# Varying a nanobody against a Meiothermus DUF3426 protein

Our target was a DUF3426 domain-containing protein from Meiothermus, possibly a single domain of it. Its site spanned strands and loops, with a stretch rich in valine and proline alongside arginines, glutamines and a tryptophan.

The target sequence: MRLGALILGIFFWLGLGQAQGVVYKLRVTEWSCTPSAGVMIARGTVVNQSGQTLHNVRVNLRVVDKVVTTVNGVPNRRVYGTNSAPIAERSLANGASSRFEVRVRPAQLQGTQCQLWFRSPDIVQIPTRVPGQ

The starting nanobody: QVQLVESGGGLVQAGGSLRLSCAASGFTFDIGFVAWFRRAPGKEREFVAAIEWIDGSTFYTDSVKGRFTISRDHAKNTVSLQMNSLRPEDTAVYYCATRRAGSVTPYWGQGTRVTVSA

The predicted pose of the binder on its target:
Amino acid sequence: MRLGALILGIFFWLGLGQAQGVVYKLRVTEWSCTPSAGVMIARGTVVNQSGQTLHNVRVNLRVVDKVVTTVNGVPNRRVYGTNSAPIAERSLANGASSRFEVRVRPAQLQGTQCQLWFRSPDIVQIPTRVPGQ
Amino acid sequence: QVQLVESGGGLVQAGGSLRLSCAASGFTFDIGFVAWFRRAPGKEREFVAAIEWIDGSTFYTDSVKGRFTISRDHAKNTVSLQMNSLRPEDTAVYYCATRRAGSVTPYWGQGTRVTVSA
Repeated sequence: MRLGALILGIFFWLGLGQAQGVVYKLRVTEWSCTPSAGVMIARGTVVNQSGQTLHNVRVNLRVVDKVVTTVNGVPNRRVYGTNSAPIAERSLANGASSRFEVRVRPAQLQGTQCQLWFRSPDIVQIPTRVPGQ
Repeated sequence: QVQLVESGGGLVQAGGSLRLSCAASGFTFDIGFVAWFRRAPGKEREFVAAIEWIDGSTFYTDSVKGRFTISRDHAKNTVSLQMNSLRPEDTAVYYCATRRAGSVTPYWGQGTRVTVSA
């Protein structure tokens, strides 16, 4: 699409507008994060909706405090552990889905929550819709 | 290497609006908070606003609530600060800062100057 004086700021699309917004390239359709024997295990399914094949996608999990606190006036969440793992499909075609699983043995389980993000070699955080995030 | 670059500063009349942007180069914002601080002449740097990158939660110092809006753009790897209803006391150099996972030392940008004239 060519930006002319006209479209201005425009692009035809619209609507969809979520205009200024993020176009999600991945979508998690379902996932859970459950403790087992001192380990948080995140499992689920991710769909590629980016319009192109994605390679070497990895899921990342961190286990953090549910409560935001401040450090020197700046908000913060304590991190109890972080890990990553490749998703099941090494090459994920547009429209295809893949299973994922990643585990963290956190320093603490009580009062924590899981946070997920996905990356590739070139993108530390691929725009991803994750239910409950 | 890690570099944060602010832009969008300038001169504006009281009551006006300005939009600041912070772009990360050499890395991608991933987890944790991205924040704006400001330093007015002769004063200490003070917290203005922050956004948690992953879940979009926002935090504001009281003096800017309702006037400033912080937002993130995953695709552009940027954080923005929309500043409306600007006042002369908002005059400052505005800095973007973030900490990488596991670090207690924030990285700071060079700052962008905002001047609000009466």

Every structure and outcome here was computed, and none was measured. Numbering runs sequentially along each chain, with no antibody scheme.

At the start, the binder's Phe33, Phe37, Phe47 and Phe59 covered the target's Val68, Val74 and Pro75, while CDR2 faced its Arg77, Gln115 and Trp117. Each design was made from, and compared with, the best so far, which we will call the incumbent.

## p.Arg99Leu

For p.Arg99Leu, the predicted call was: better. In the binder's CDR3, arginine had found no steady partner, whereas leucine rested against target Val71 and Asn76. The binder's Val104 and Pro106 also engaged the target, so a compact nonpolar side chain may have helped the loop settle. This became the incumbent.

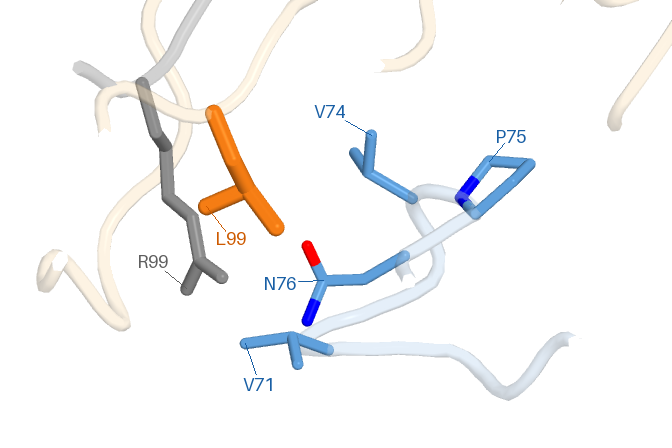
Here is p.Arg99Leu, with the old side chain gray, the new one orange, and target Val71, Val74, Pro75 and Asn76 blue. Throughout, dashed lines are the polar contacts of just the one model drawn; the description keeps to bonds found in a majority of the models.

## p.Ile31Phe/p.Gly32Tyr/p.Glu52Leu

The combination p.Ile31Phe/p.Gly32Tyr/p.Glu52Leu was predicted to be strongly unfavorable for binding. Binder Ile31 had leaned on target Arg62 and Trp117, and Glu52 had formed a salt bridge with target Arg77 and a hydrogen bond to Gln115. Gly32 had made no steady contact. The variant could not be placed reliably, so crowding in CDR1 and loss of the charge pair remained guesses.

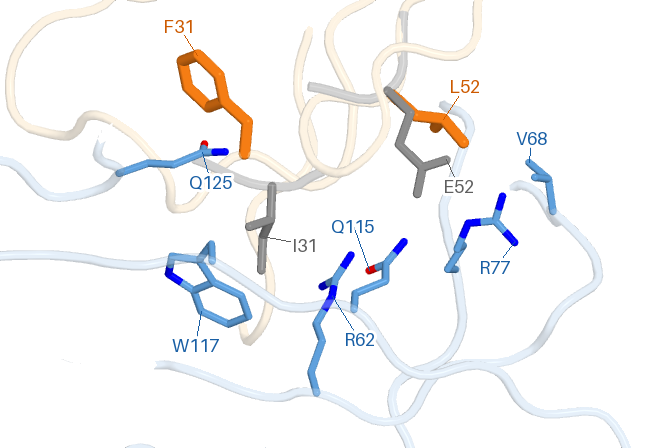
The variant is laid onto the earlier pose to show p.Glu52Leu and p.Ile31Phe with target Arg62, Arg77, Gln115 and Trp117.

## p.Leu99Tyr

Introducing p.Leu99Tyr into the binder lowered its predicted affinity for the target. Tyrosine lost leucine's contacts with target Val71 and Asn76, the pose shifted, and the binder's Val104 and Pro106 let go of target Val71 and Asn72. Perhaps the broad, rigid ring fitted poorly here. New salt bridges from CDR2 did not make up the difference.

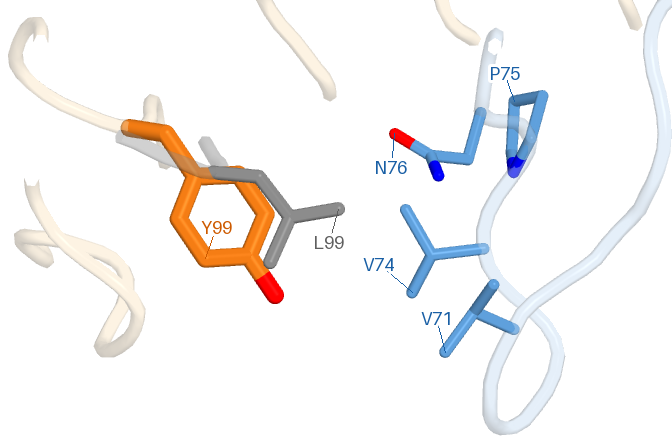
This view shows p.Leu99Tyr with target Val71, Val74, Pro75 and Asn76.

## p.Glu52Asn/p.Ile54Ser/p.Val104Ile

For p.Glu52Asn/p.Ile54Ser/p.Val104Ile, the computed call was: far worse. The mutations removed the charge facing target Arg77, shrank the side chain lying on Gln115, Trp117 and Gln133, and enlarged the one against Val71. No trustworthy pose emerged, and the blame could not be divided among them.

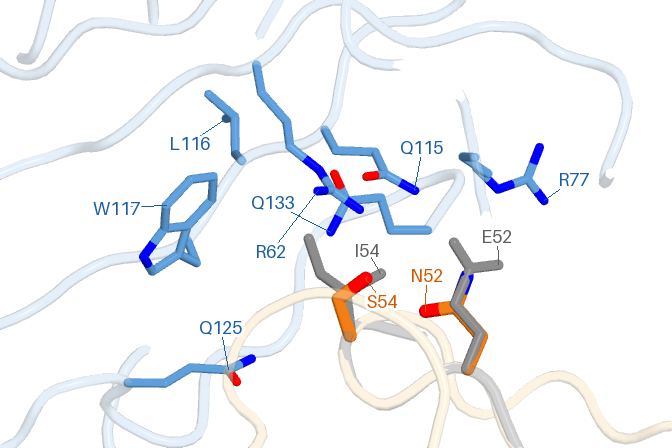
With the variant laid onto the earlier pose, p.Ile54Ser and p.Glu52Asn appear with target Arg77, Gln115, Trp117 and Gln133.

## p.Ile54Thr

On its own, p.Ile54Thr was modelled as unfavorable for binding. Isoleucine had nestled against target Gln115, Trp117 and Gln133, while threonine only grazed Leu116, Gln125 and Gln133. Both side chains are branched, but threonine is smaller and more polar, which suggested that this patch rewarded a larger nonpolar surface.

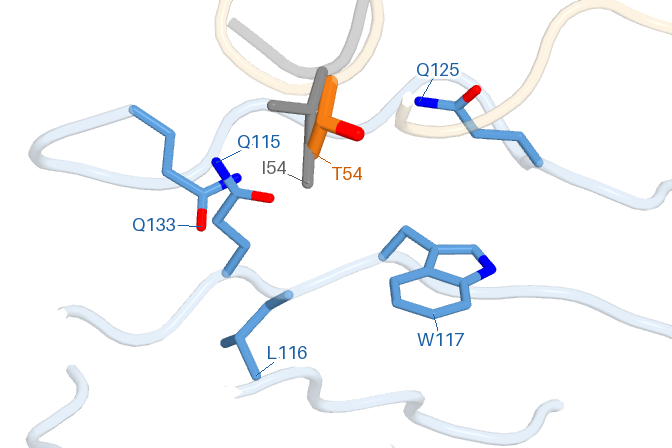
Target Gln115, Leu116, Trp117, Gln125 and Gln133 are drawn with p.Ile54Thr.

## p.Phe33Ser

Introducing p.Phe33Ser into CDR1 lowered the expected affinity. The ring had spanned target Val68, Pro75, Asn76 and Arg77. Serine offered a hydrogen bond to the Pro75 backbone, and the binder's Glu52 switched its salt bridge from target Arg77 to Arg62. The new bond was apparently poor compensation for so much lost packing.

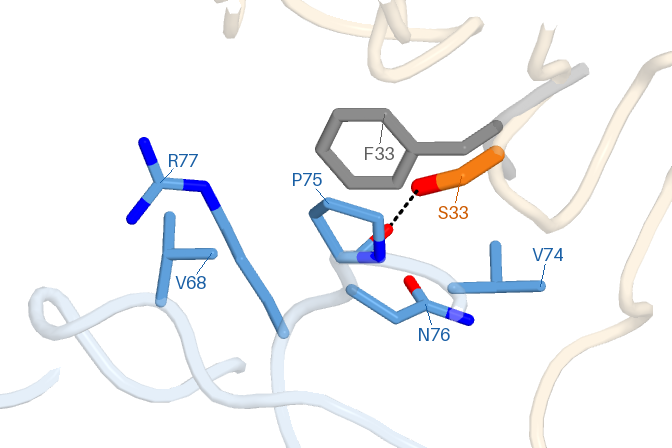
This view shows p.Phe33Ser with target Val68, Pro75, Asn76 and Arg77.

## p.Glu52Leu/p.Ile54Thr/p.Pro106Asp

For p.Glu52Leu/p.Ile54Thr/p.Pro106Asp, the predicted call was: worse. Leu52 still touched target Arg77 but could not pair with its charge, Thr54 kept only target Gln133, and Asp106 gave up proline's contacts with target Asn72 and Val74. The pose moved as well. The threonine had already hurt alone, but the other mutations' shares were unresolved.

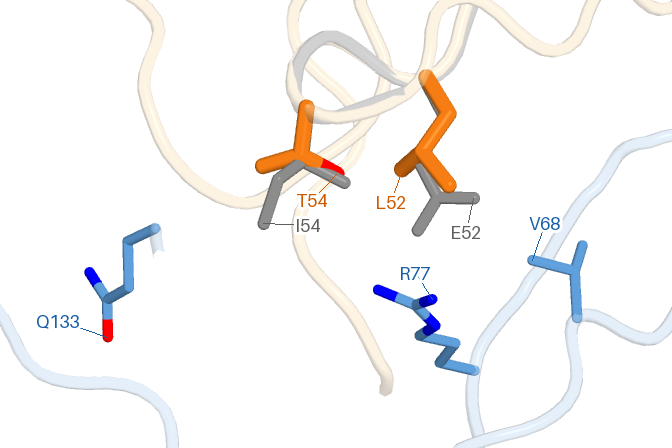
The old binder is laid onto the new pose to show p.Ile54Thr and p.Glu52Leu with target Val68, Arg77 and Gln133.

## p.Phe29Ser

The mutation p.Phe29Ser was predicted to be strongly favorable for binding. This CDR1 phenylalanine had merely brushed target Gln125. In a shifted pose, serine sat against target Trp117, and the backbones of binder Ser29 and Ile31 hydrogen-bonded to target Arg62. The binder's Ile54 backbone also bonded to target Gln133, though Leu99 left Val71 and Asn76 for Val74 and Pro75.

Why should the same substitution hurt at position 33 and help here? That ring had been well used, whereas this one may have kept the backbone from approaching. This design, retaining Leu99, became the incumbent.

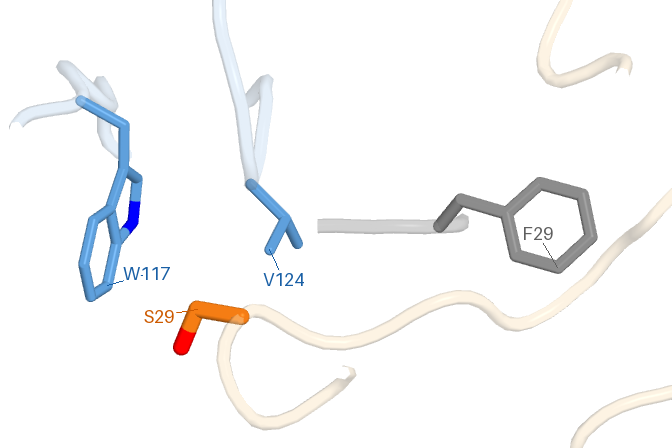
With the old binder laid onto the new pose, p.Phe29Ser appears with target Trp117 and Val124.

## p.Ala101Pro

Introducing p.Ala101Pro into CDR3 lowered the computed affinity. Alanine had touched target Arg62, and proline met Val79 instead. Despite some new packing elsewhere, binder Ile31 lost its backbone bond to target Arg62, and Asp55 lost its links to target Arg77 and Gln115. Proline restricts the backbone, which may have disturbed this polar network.

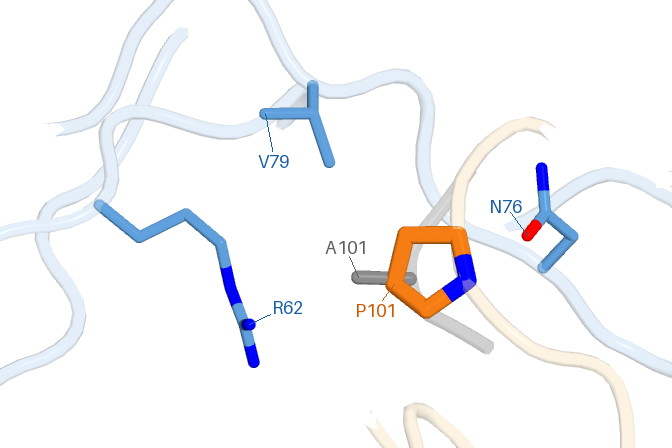
Target Arg62, Asn76 and Val79 are drawn with p.Ala101Pro.

## p.Leu99Lys

For p.Leu99Lys, the modelled call was: no real difference. Leucine had lain against target Val74 and Pro75. Lysine kept Val74 and hydrogen-bonded to Asn76, its flexible hydrocarbon stem plausibly standing in for leucine. A positive charge was thus tolerated in this pose, but the incumbent stayed.

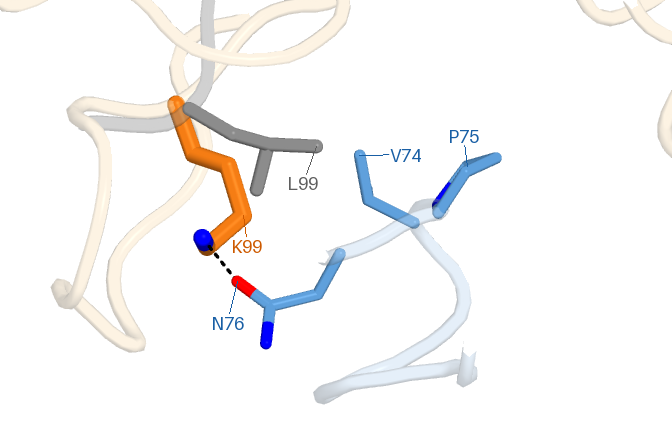
This view shows p.Leu99Lys with target Val74, Pro75 and Asn76.

## p.Ile54Tyr/p.Ala101Pro/p.Val104Thr

The combination p.Ile54Tyr/p.Ala101Pro/p.Val104Thr was predicted to be about neutral for binding. Tyr54 covered isoleucine's target partners, Gln115, Trp117 and Gln133, and also reached Arg62, which binder residue 101 no longer held. Thr104 stayed on target Val71 and added a backbone bond to Asn72. Since the proline alone had hurt, its companions may have offset it. Nothing was carried forward.

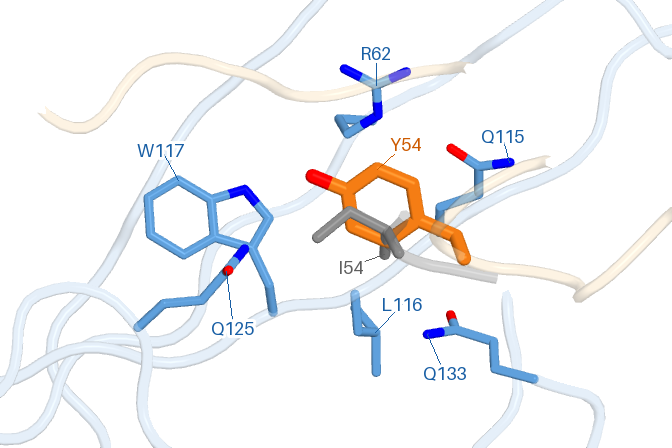
Target Arg62, Gln115, Trp117 and Gln133 are drawn with p.Ile54Tyr.

## p.Glu52Asp/p.Asp55Asn/p.Ser103Arg

Introducing p.Glu52Asp/p.Asp55Asn/p.Ser103Arg into the binder raised its predicted affinity. The shorter Asp52 preserved the salt bridge to target Arg77 and the hydrogen bond to Gln115. Asn55 gave up those same partners but kept target Gln113 and Gln133, while binder Ser57 gained a hydrogen bond to Arg77. Arg103, like the serine before it, only skimmed target Asn76.

A shorter acid with neutral neighbors may have suited the target's arginine better, although no mutation was isolated. All three entered the new incumbent.

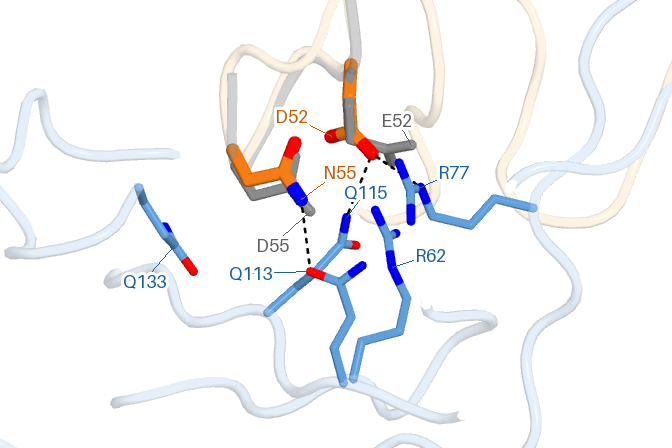
This view shows p.Asp55Asn and p.Glu52Asp with target Arg77, Gln113, Gln115 and Gln133.

## p.Gly32Asp

For p.Gly32Asp, the computed call was: far worse. Glycine had hardly reached target Arg62, and aspartate formed salt bridges with Arg62 and Arg77. That sounds attractive, but the binder's Asp52, Ile54 and Asn55 lost their hydrogen bonds to target Gln115, Gln133 and Gln113, respectively. The added side chain probably disrupted more than its charge could repay.

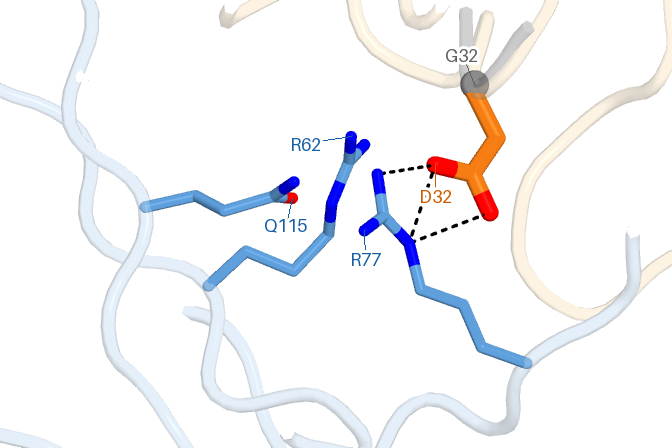
Target Arg62, Arg77 and Gln115 are drawn with p.Gly32Asp.

## p.Asn55Gly/p.Leu99Lys/p.Arg103Gln

The combination p.Asn55Gly/p.Leu99Lys/p.Arg103Gln was modelled as unfavorable for binding. Gly55 lost the bond to target Gln113 and most of the contact with Gln133. Lys99 traded target Val74 for a bond to Asn76, and residue 103 remained peripheral. Lysine had been neutral in an earlier incumbent, which cast suspicion on the glycine without proving the case.

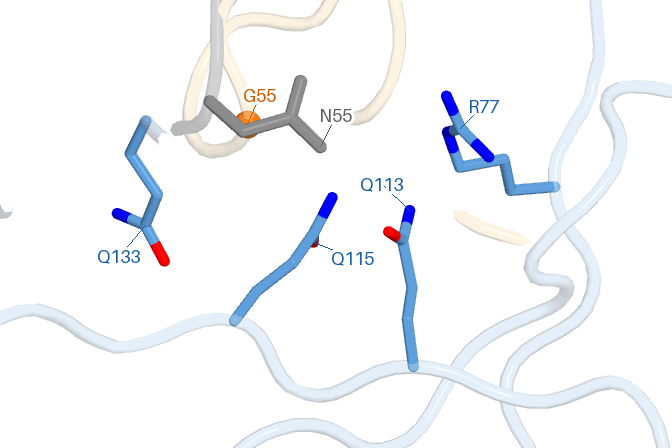
This view shows p.Asn55Gly with target Arg77, Gln113, Gln115 and Gln133.

## p.Gly102Asn

Introducing p.Gly102Asn into CDR3 sharply lowered the expected affinity. Glycine had hydrogen-bonded to target Arg77, backbone to backbone. Asparagine bonded to the Val79 backbone instead, and the binder's Ile54, Asn55 and Ser57 lost hydrogen bonds too. Glycine's smallness and flexibility had probably allowed a close approach that asparagine could not match.

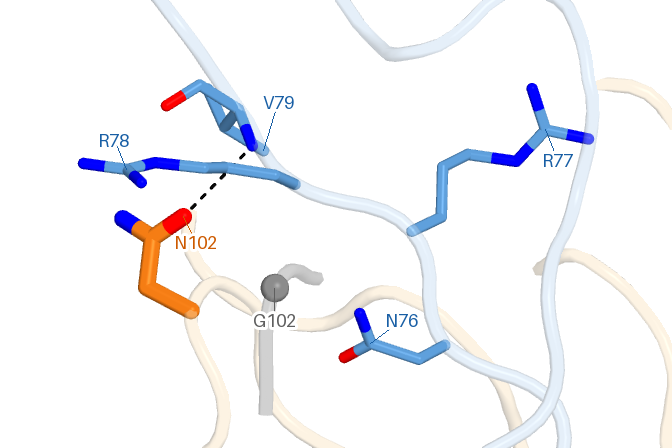
Target Asn76, Arg77, Arg78 and Val79 are drawn with p.Gly102Asn.

## p.Leu99Met

For p.Leu99Met, the predicted call was: essentially no difference. Methionine touched target Val74 more lightly than leucine had, and other contacts held. Tight packing here seemed dispensable in this pose, and leucine stayed.

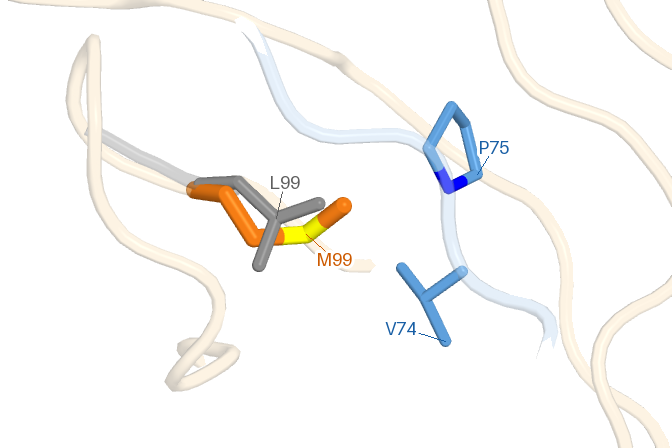
This view shows p.Leu99Met with target Val74 and Pro75.

## p.Thr28Tyr/p.Ile31Trp/p.Phe59Tyr

The combination p.Thr28Tyr/p.Ile31Trp/p.Phe59Tyr was computed to be strongly unfavorable for binding. Tyr28 lost a faint contact with target Val124, Trp31 kept the backbone bond to target Arg62, and Tyr59 held target Val68 while adding Pro75. These local changes hardly explained the drop. Elsewhere, binder Ile54, Ser57 and Ala101 lost interactions with target Gln133, Arg77 and Arg62, so the added bulk may have unsettled neighboring loops.

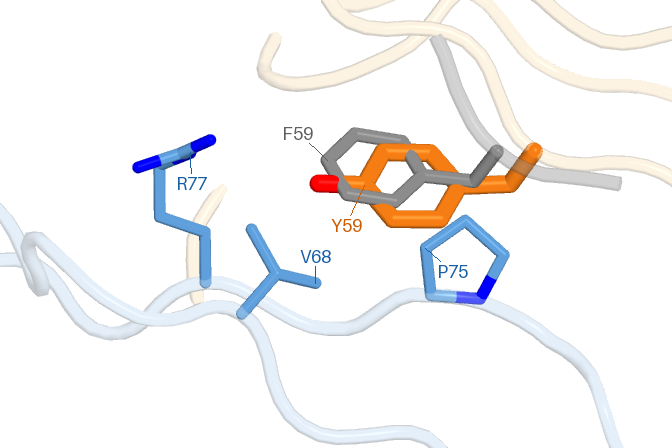
Target Val68, Pro75 and Arg77 are drawn with p.Phe59Tyr.

## What this target wants from a binder

The best design overall carried p.Phe29Ser/p.Glu52Asp/p.Asp55Asn/p.Arg99Leu/p.Ser103Arg. Its predicted binding was far better than the starting nanobody's, and its interface was modelled with confidence.

Its sequence: QVQLVESGGGLVQAGGSLRLSCAASGFTSDIGFVAWFRRAPGKEREFVAAIDWINGSTFYTDSVKGRFTISRDHAKNTVSLQMNSLRPEDTAVYYCATLRAGRVTPYWGQGTRVTVSA

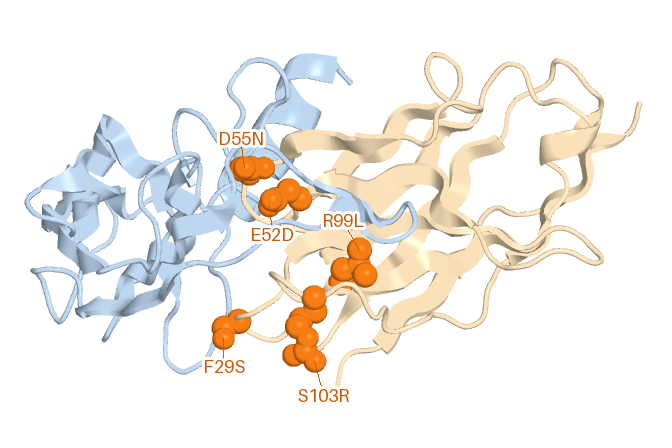
The whole final complex is shown with the target pale blue, the binder pale orange, and side chains that differ from the start as orange spheres.

So what did the predictions favor? Over the target's stretch from Val68 to Asn76, they favored nonpolar cover: an aromatic ring at binder position 33, accompanied by Phe37, Phe47, Phe59 and Val104. At position 99, leucine beat arginine and tyrosine, and in the later pose lysine or methionine did about as well.

Around target Arg77 and the glutamines, they favored an acid at binder position 52, with hydrogen-bonding side chains at 55 and 57. Against target Trp117, they favored a sizeable hydrophobic residue at binder position 54.

Finally, they favored room for the binder's backbone to reach target Arg62 and Arg77, with serine at position 29, alanine at 101, and glycine at 32 and 102. The predictions argued against adding bulk at those positions, against small polar replacements at 33 or 54, and against gaining a salt bridge at the expense of the surrounding hydrogen bonds.